Fitting a nanobody to a BFD-like [2Fe-2S]-binding domain

The surface this nanobody covers is mostly helical, with hydrophobic side chains lying among charged and polar ones, and it extends onto neighbouring strands. It belongs to a BFD-like [2Fe-2S]-binding domain-containing protein from a Deltaproteobacteria bacterium. All structures here are computer models, and all effects on binding are predicted from them rather than measured.

The target sequence is: MDELEQKARERAVIENLKPACLCNKIRKGTVLKAIQAGAKTFEQVGKRTGVGTGPCGGRRCGSLVRGMLGEPVVTCGDCGWPILSASSPQVCPRCEYARQES

The starting nanobody is: QVQLVESGGGLVQPGGSLRLSCAASGRSFDPHIMNWVRQPPGKGLEWVSGINELFHTTTYADSVEGRFTIIRDNDKKMVYLQMTSLKTEDTAVYYCAKGAKINSLEGLTYEGQGTQVTVSS

Structure prediction before any mutation:
């Protein structure tokens, strides 16, 4: 296994461990597995993984999962969370949720 | 606008390895979703693997998971498919494709001639 392949595999492991759903503590790797098994929408991912079924109802993870599915996003300047490019207004859902829960 | 050129195919025995390359030409190699698809002889296209550079995530069809690794090199504007433990059913023309979705043939843009992979004993 050469350096390019090794670095690619190591990065994938790291990324798969990162959170996707904060409410239900579901990781990106779990979401990715559902996507490669054929889930094509946030709702289908939710049925397979439980994302979007927690107290926030998908307000935070929705933009992440849809971005992973290919919807255009921008990155929140404050916390790095994805914001759907099509949303109006473009408010970071993670920062918005945290402000309302304070 | 973006021309995608595949290379690295060839004849290999079962259990062997190949690395396919996809060179993007043009002015930008935007951070997009890139996919590998393949067309087995006499069959339709099937999706093989995808990479989402914005989320640093990779996906694989069940038939290749654990054997294939998709790699993106932004500096060289290259995408690779490292194939190992090759099987006869991997015989196909392989194409790289730019698209909006990571696990779907819908909306894929592929302009290259593809590269032939033949796995035969």
């Amino acid at each position: 296994m050469d350096e390019l392949e090794q670095k690619a595999r190591e990065r994938a492991v790291i990324e798969n461990l990162k959170p996707a759903c904060l409410c239900n503590k579901i990781r990106k790797g779990t979401v990715l597995k559902a996507i490669q098994a054929g889930a094509k929408t946030f709702e289908q991912v939710g049925k397979r993984t439980g994302v979007g079924t927690g107290p926030c109802g998908g307000r935070r993870c929705g933009s992440l999962v849809r971005g992973m599915l290919g919807e255009p996003v921008v990155t929140c300047g404050d916390c790095g969370w994805p914001i759907l490019s099509a949303s109006s207004p473009q408010v970071c859902p993670r920062c918005e949720y945290a402000r309302q829960e304070s | 606008q973006v021309q995608l050129v595949e290379s690295g195919g060839g004849l290999v025995q079962p259990g062997g390895s190949l690395r396919l390359s996809c060179a993007a030409s043009g002015r930008s190699f935007d951070p997009h979703i890139m996919n590998w698809v393949r067309q087995p002889p006499g069959k339709g296209l099937e999706w093989v693997s995808g990479i989402n550079e914005l989320f640093h995530t990779t996906t694989y069809a069940d038939s290749v998971e654990g054997r294939f690794t998709i790699i993106r090199d932004n500096d060289k504007k290259m995408v690779y498919l490292q194939m190992t433990s090759l099987k006869t059913e991997d015989t196909a023309v392989y194409y790289c494709a730019k698209g909006a979705k990571i696990n779907s043939l819908e909306g894929l843009t592929y302009e290259g001639q593809g590269t032939q992979v033949t796995v035969s004993s």

Residues are numbered sequentially along each chain, not by an antibody scheme. At the start, the binder's framework residues R19, T69, I71, Y80 and Q82 meet the target's N-terminal stretch, while the segment from 52 to 60 and residue 103 supply most other contacts. Every mutation is in the binder, and each candidate is made from, and compared with, the best design so far.

What does F55W/T59I do, given that F55 lies against target L64, G67, M68, V73 and P82, and T59 touches target Q36? The candidate ranks worse and has no reliable modelled pose. Tryptophan may be too bulky, or isoleucine may suit a polar neighbour poorly.

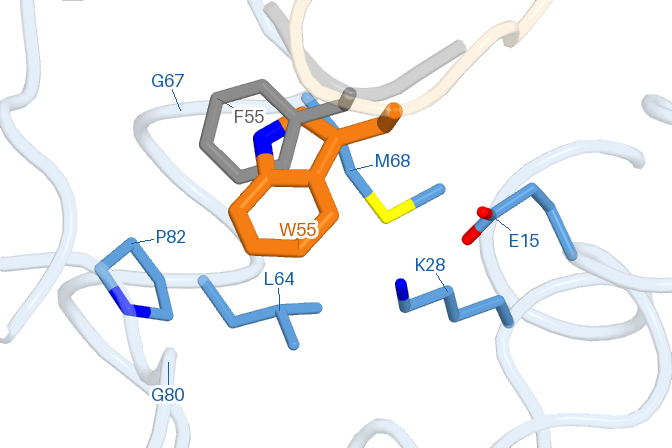
F55W is shown with the old side chain in gray, the new one in orange, and target E15, K28, L64, G67, M68, G80 and P82 in blue. Throughout, dashed lines are the polar contacts of just the one model drawn; a bond that most other predictions lack is treated as absent in the text.

How does T57I/K101V fare, when T57 rests on target L32 and K101 only grazes target K40 and L69? Predicted affinity is lower. The binder's placement is uncertain, so contacts cannot tell us which mutation is responsible.

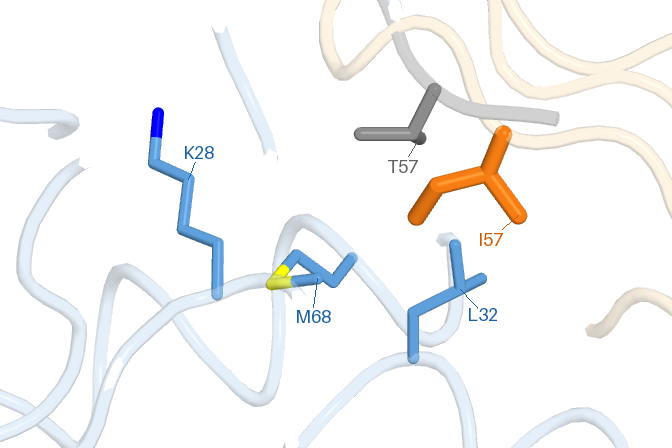
T57I appears beside target K28, L32 and M68.

What about F55M/N103Y, which replaces the ring on the hydrophobic patch and an asparagine that hydrogen-bonds to the backbone of target I35 and A39? It ranks better, and both mutations are carried forward. M55 keeps the position's backbone hydrogen bond to target K28 and touches L64, G67, M68 and P82. Y103 trades hydrogen bonds for packing against target I35, K40 and L69. A flexible methionine may fit the patch more easily and tyrosine may bury more surface, but their effects are not separated here.

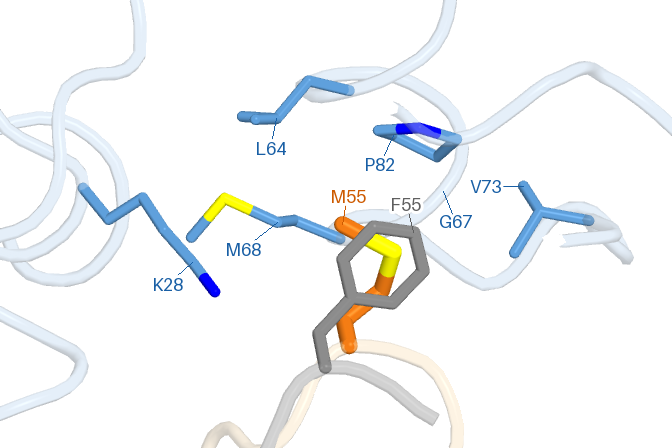
F55M sits among target K28, L64, G67, M68, V73 and P82.

With M55 on that patch and I102 just brushing target M68, what follows from M55S/I102Y? Predicted affinity is far lower, and no dependable pose emerges. Serine is probably too small and polar to cover the patch, though the tyrosine could also contribute.

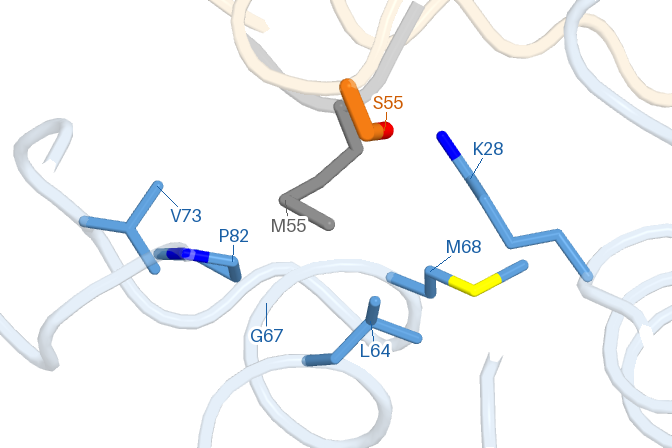
M55S is laid onto the earlier design's pose, with target K28, L64, G67, M68, V73 and P82.

H56 hydrogen-bonds to target R11 and touches E15, while K101 still skims target K40 and L69, so where does H56D/K101Y land? It ranks far worse and cannot be placed with confidence. Aspartate might pair with R11, but repulsion from E15 could outweigh that, and the part played by K101Y is unknown.

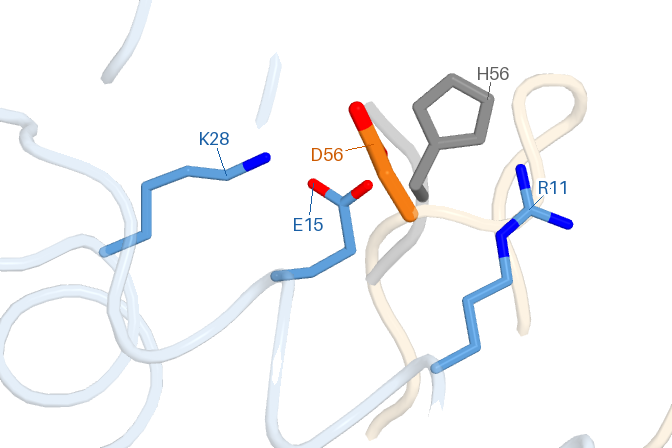
H56D is overlaid on the earlier design's pose near target R11, E15 and K28.

What happens when M55F/I102M returns phenylalanine to the hydrophobic patch and alters the faint contact with target M68? This candidate ranks worse. F55 makes methionine's contacts and also reaches target V73, but the binder's L54 loses its own contact with V73. M102 remains peripheral. The ring may be displacing its neighbour, so a contact gained by one residue need not be a gain for the interface.

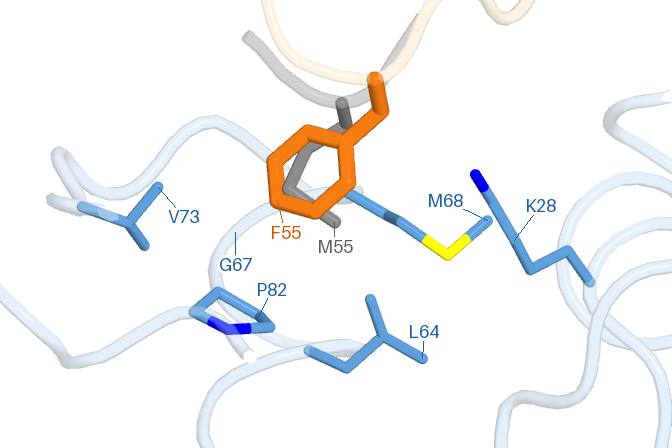
M55F is drawn with target K28, L64, G67, M68, V73 and P82.

How does H56R/Y103E compare, placing charges where histidine meets target R11 and E15 and tyrosine meets target I35, K40 and L69? Its predicted affinity is much lower, with no trustworthy pose. Each new charge has a possible partner, yet arginine would also face R11, and glutamate would sit beside hydrophobic side chains. Either could be costly.

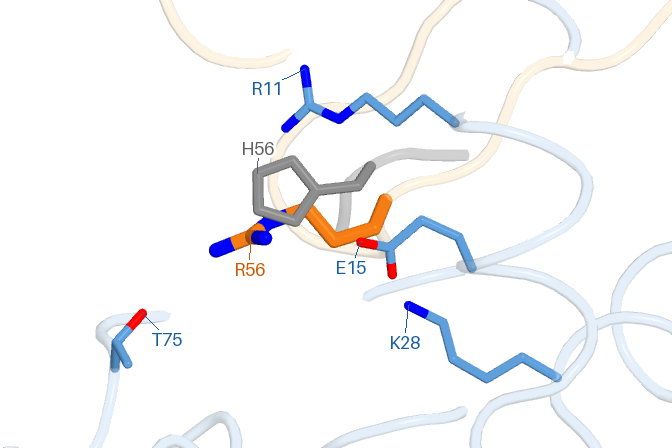
H56R is set on the earlier design's pose beside target R11, E15, K28 and T75.

What if Y103G alone removes the side chain lying against target I35, K40 and L69? The design ranks far worse, and its position on the target is unresolved. Lost packing is a likely cause, and glycine may also loosen the loop.

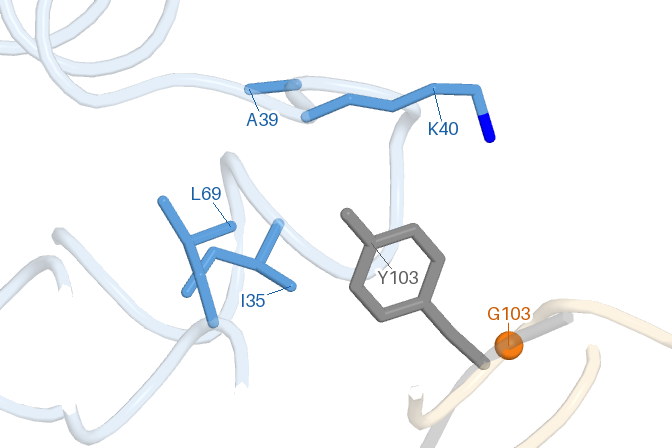
Y103G is laid onto the earlier design's pose, with target I35, A39, K40 and L69.

And what if that tyrosine reverts to asparagine in L54I/Y103N, which also reshapes the leucine touching target V73? Predicted affinity is about unchanged, and the best design so far stays. I54 still meets V73, while N103 touches target I35 and hydrogen-bonds to its backbone. That bond may make up for the smaller side chain, unless I54 is offsetting a loss.

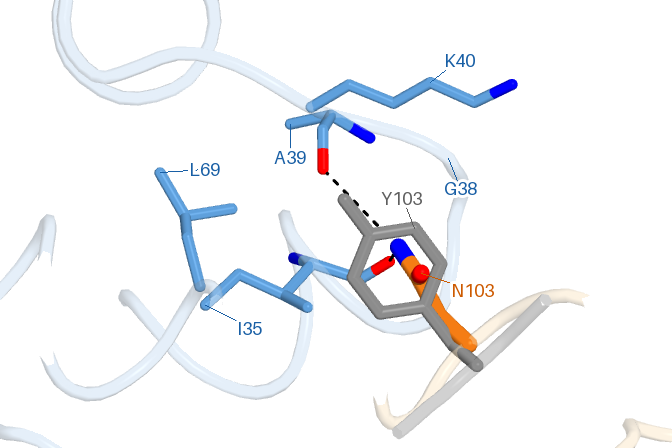
Y103N appears with target I35, G38, A39, K40 and L69.

N52 hydrogen-bonds to the backbone of target G67, so what comes of N52S, another small polar residue? It ranks far worse, without a reliable pose. Serine can form hydrogen bonds too, but it is shorter and may not reach this backbone.

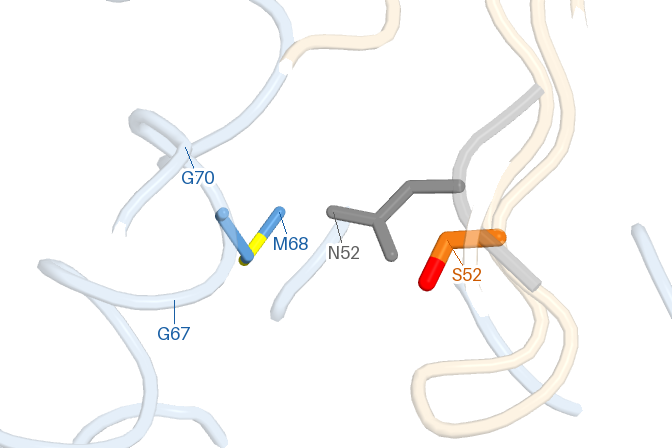
N52S is shown near target G67, M68 and G70.

What is the effect of M55F/H56F, which puts phenylalanine both on the patch around target M68 and in place of the histidine bonded to target R11? Predicted affinity is far lower, and the modelled arrangement is uncertain. F56 cannot make histidine's side-chain hydrogen bond, but F55 may share the blame.

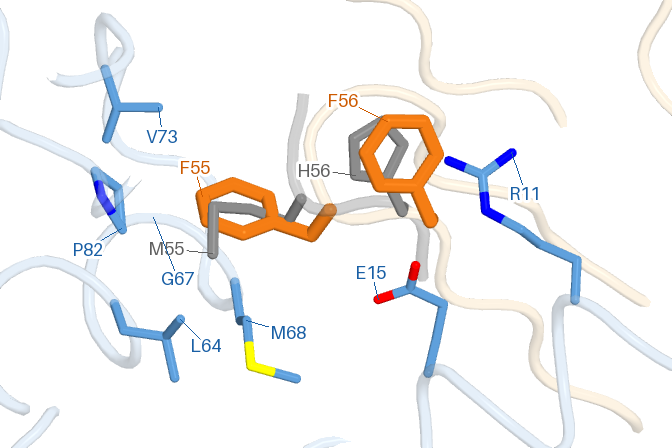
M55F and H56F are drawn with target R11, E15, L64, G67, M68, V73 and P82.

Does it go differently with H56W, which changes only the residue facing target R11 and E15? This too ranks far worse and yields no convincing pose. A large, mostly nonpolar ring seems a poor match for this charged spot.

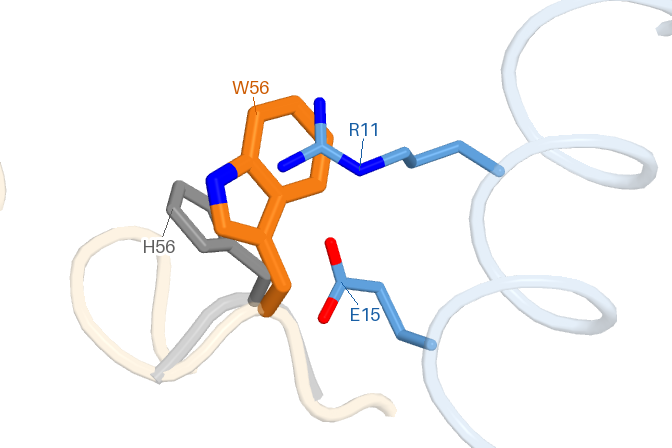
H56W appears beside target R11 and E15.

T57 now touches target L32 and M68, so what does T57I do by itself? Predicted affinity is higher, making this the best design so far. I57 touches the same residues, and probably suits them better because it keeps threonine's branched shape while replacing the hydroxyl with hydrocarbon. The earlier loss with T57I/K101V may therefore have come from K101V, or from the different residues then at 55 and 103.

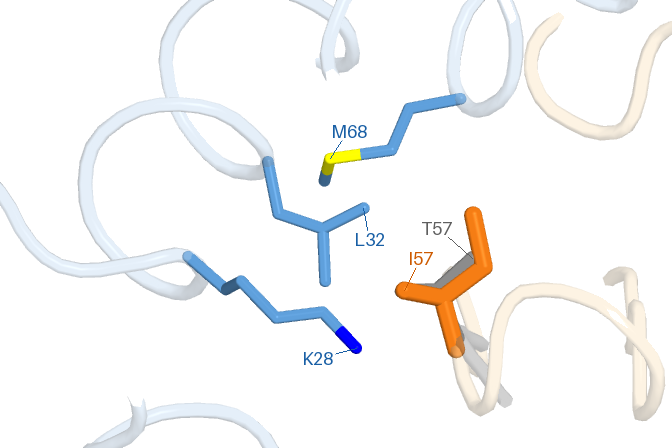
T57I is seen with target K28, L32 and M68.

What does I57Y bring to the place where isoleucine meets target L32 and M68? The candidate ranks far worse and cannot be positioned reliably. There may be too little room for an aromatic ring.

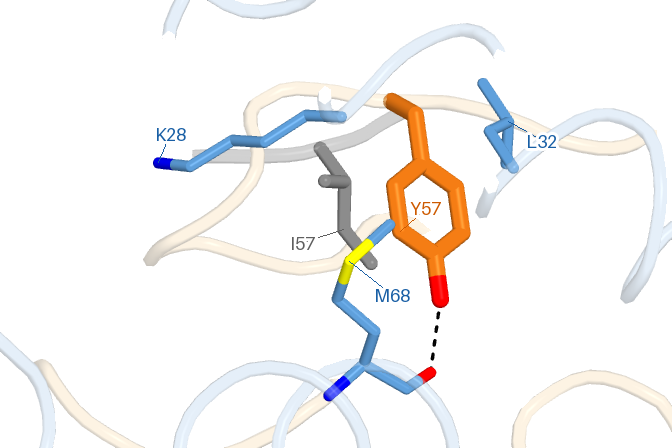
I57Y is shown against target K28, L32 and M68.

How does H32Q/H56K turn out, when H32 has no consistent target contact and H56 now rests only on target E15? It ranks better, and both mutations are kept. Q32 likewise makes no steady contact, while K56 lies against E15 and near the like charge of target R11. A flexible lysine might benefit from E15 while tolerating R11, but no salt bridge is seen for it, and Q32 could act indirectly. The contacts do not settle the cause.

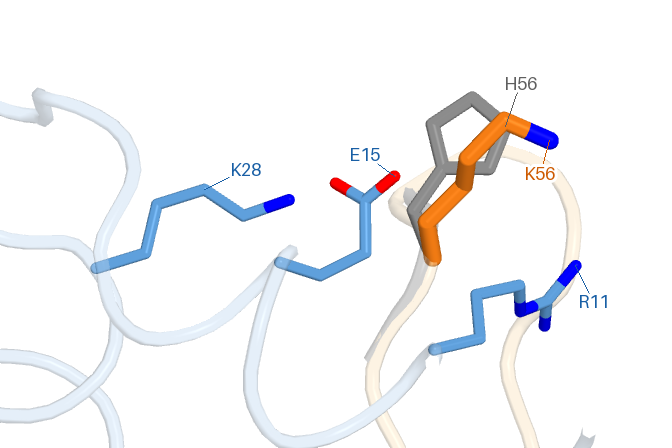
H56K is drawn with target R11, E15 and K28.

What happens when I57Q swaps the isoleucine on target L32 and M68 for a longer, polar side chain? Predicted affinity is much lower. Q57 keeps both contacts and adds a hydrogen bond to the backbone of M68, and the binder's N52 regains its bond to target G67. However, M55 loses target V73, I71 loses target A8, and K56 is no longer near target R11. The new bonds may not repay the cost of burying an amide and shifting the packing.

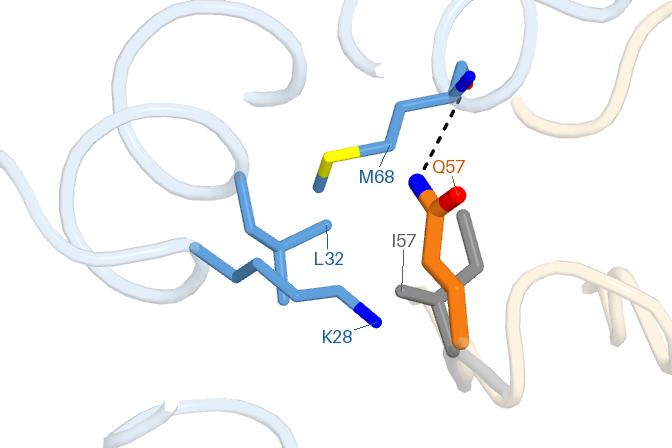
I57Q sits beside target K28, L32 and M68.

With M55 touching target L64, G67, M68, V73 and P82, what does M55F do on its own? It ranks far worse, leaving no dependable pose. This isolates a preference for methionine in the present design, perhaps because its chain bends to fit where a rigid ring cannot.

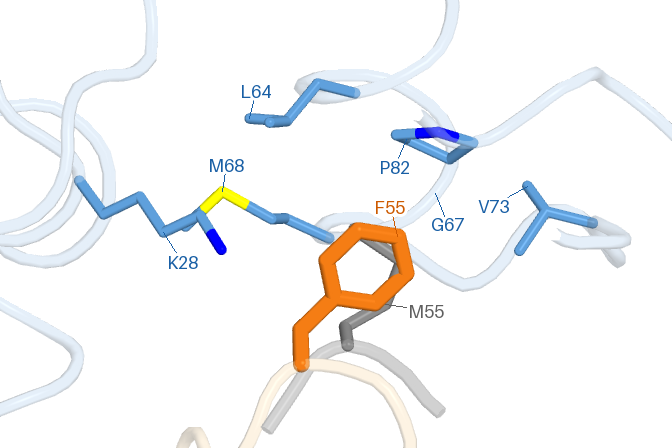
M55F appears among target K28, L64, G67, M68, V73 and P82.

Y103 now lies against target L32, I35 and Q36 and hydrogen-bonds to the backbone of M68, so how does Y103W compare? Its predicted affinity is far lower. W103 touches target I35 and L69 but gives up L32, Q36 and the hydrogen bond, although the binder's K101 gains a bond to the backbone of L69. The larger ring apparently cannot reproduce tyrosine's combination of fit and hydroxyl placement.

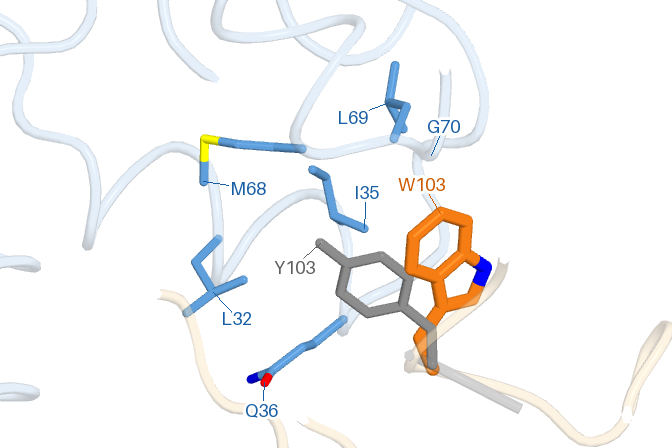
Y103W is shown with target L32, I35, Q36, M68, L69 and G70.

The best design overall carries H32Q/F55M/H56K/T57I/N103Y. It ranks far better than the starting nanobody, and its interface is predicted with confidence.

Its sequence is: QVQLVESGGGLVQPGGSLRLSCAASGRSFDPQIMNWVRQPPGKGLEWVSGINELMKITTYADSVEGRFTIIRDNDKKMVYLQMTSLKTEDTAVYYCAKGAKIYSLEGLTYEGQGTQVTVSS

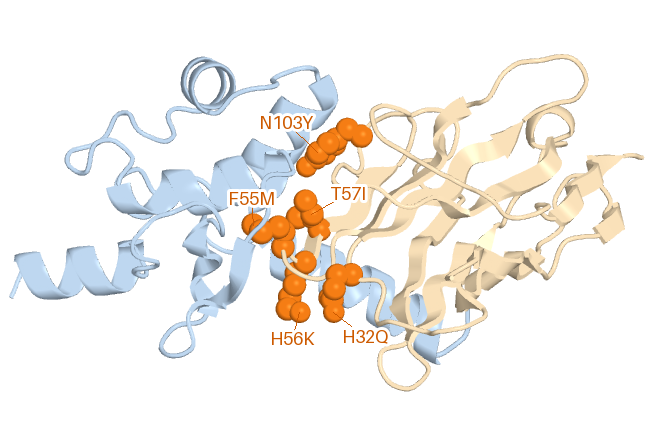
The whole final complex has the target in pale blue, the binder in pale orange, and the side chains that differ from the start as orange spheres.

Against this target, the predictions favor medium-sized hydrophobic side chains around target M68. At binder position 55 they prefer methionine to phenylalanine for covering target L64, G67, M68, V73 and P82. At 57 they prefer isoleucine to threonine, tyrosine or glutamine against target L32 and M68. At 103 they favor tyrosine, which combines packing near target I35 with a hydrogen bond to the target backbone, although asparagine paired with L54I does about as well in an earlier design.

They also favor asparagine over serine at 52, and lysine at 56 beside target E15, a choice tested only together with H32Q. The binder's R19 and E53 form salt bridges with target D2 and R11 respectively, and its T69, I71 and Q82 cover the target's first helix, but these positions are never varied. The changes the predictions most clearly argue against are tryptophan at 56 or 103, a ring at 55 or 57, a polar side chain at 57, and cutting back to serine at 52 or glycine at 103.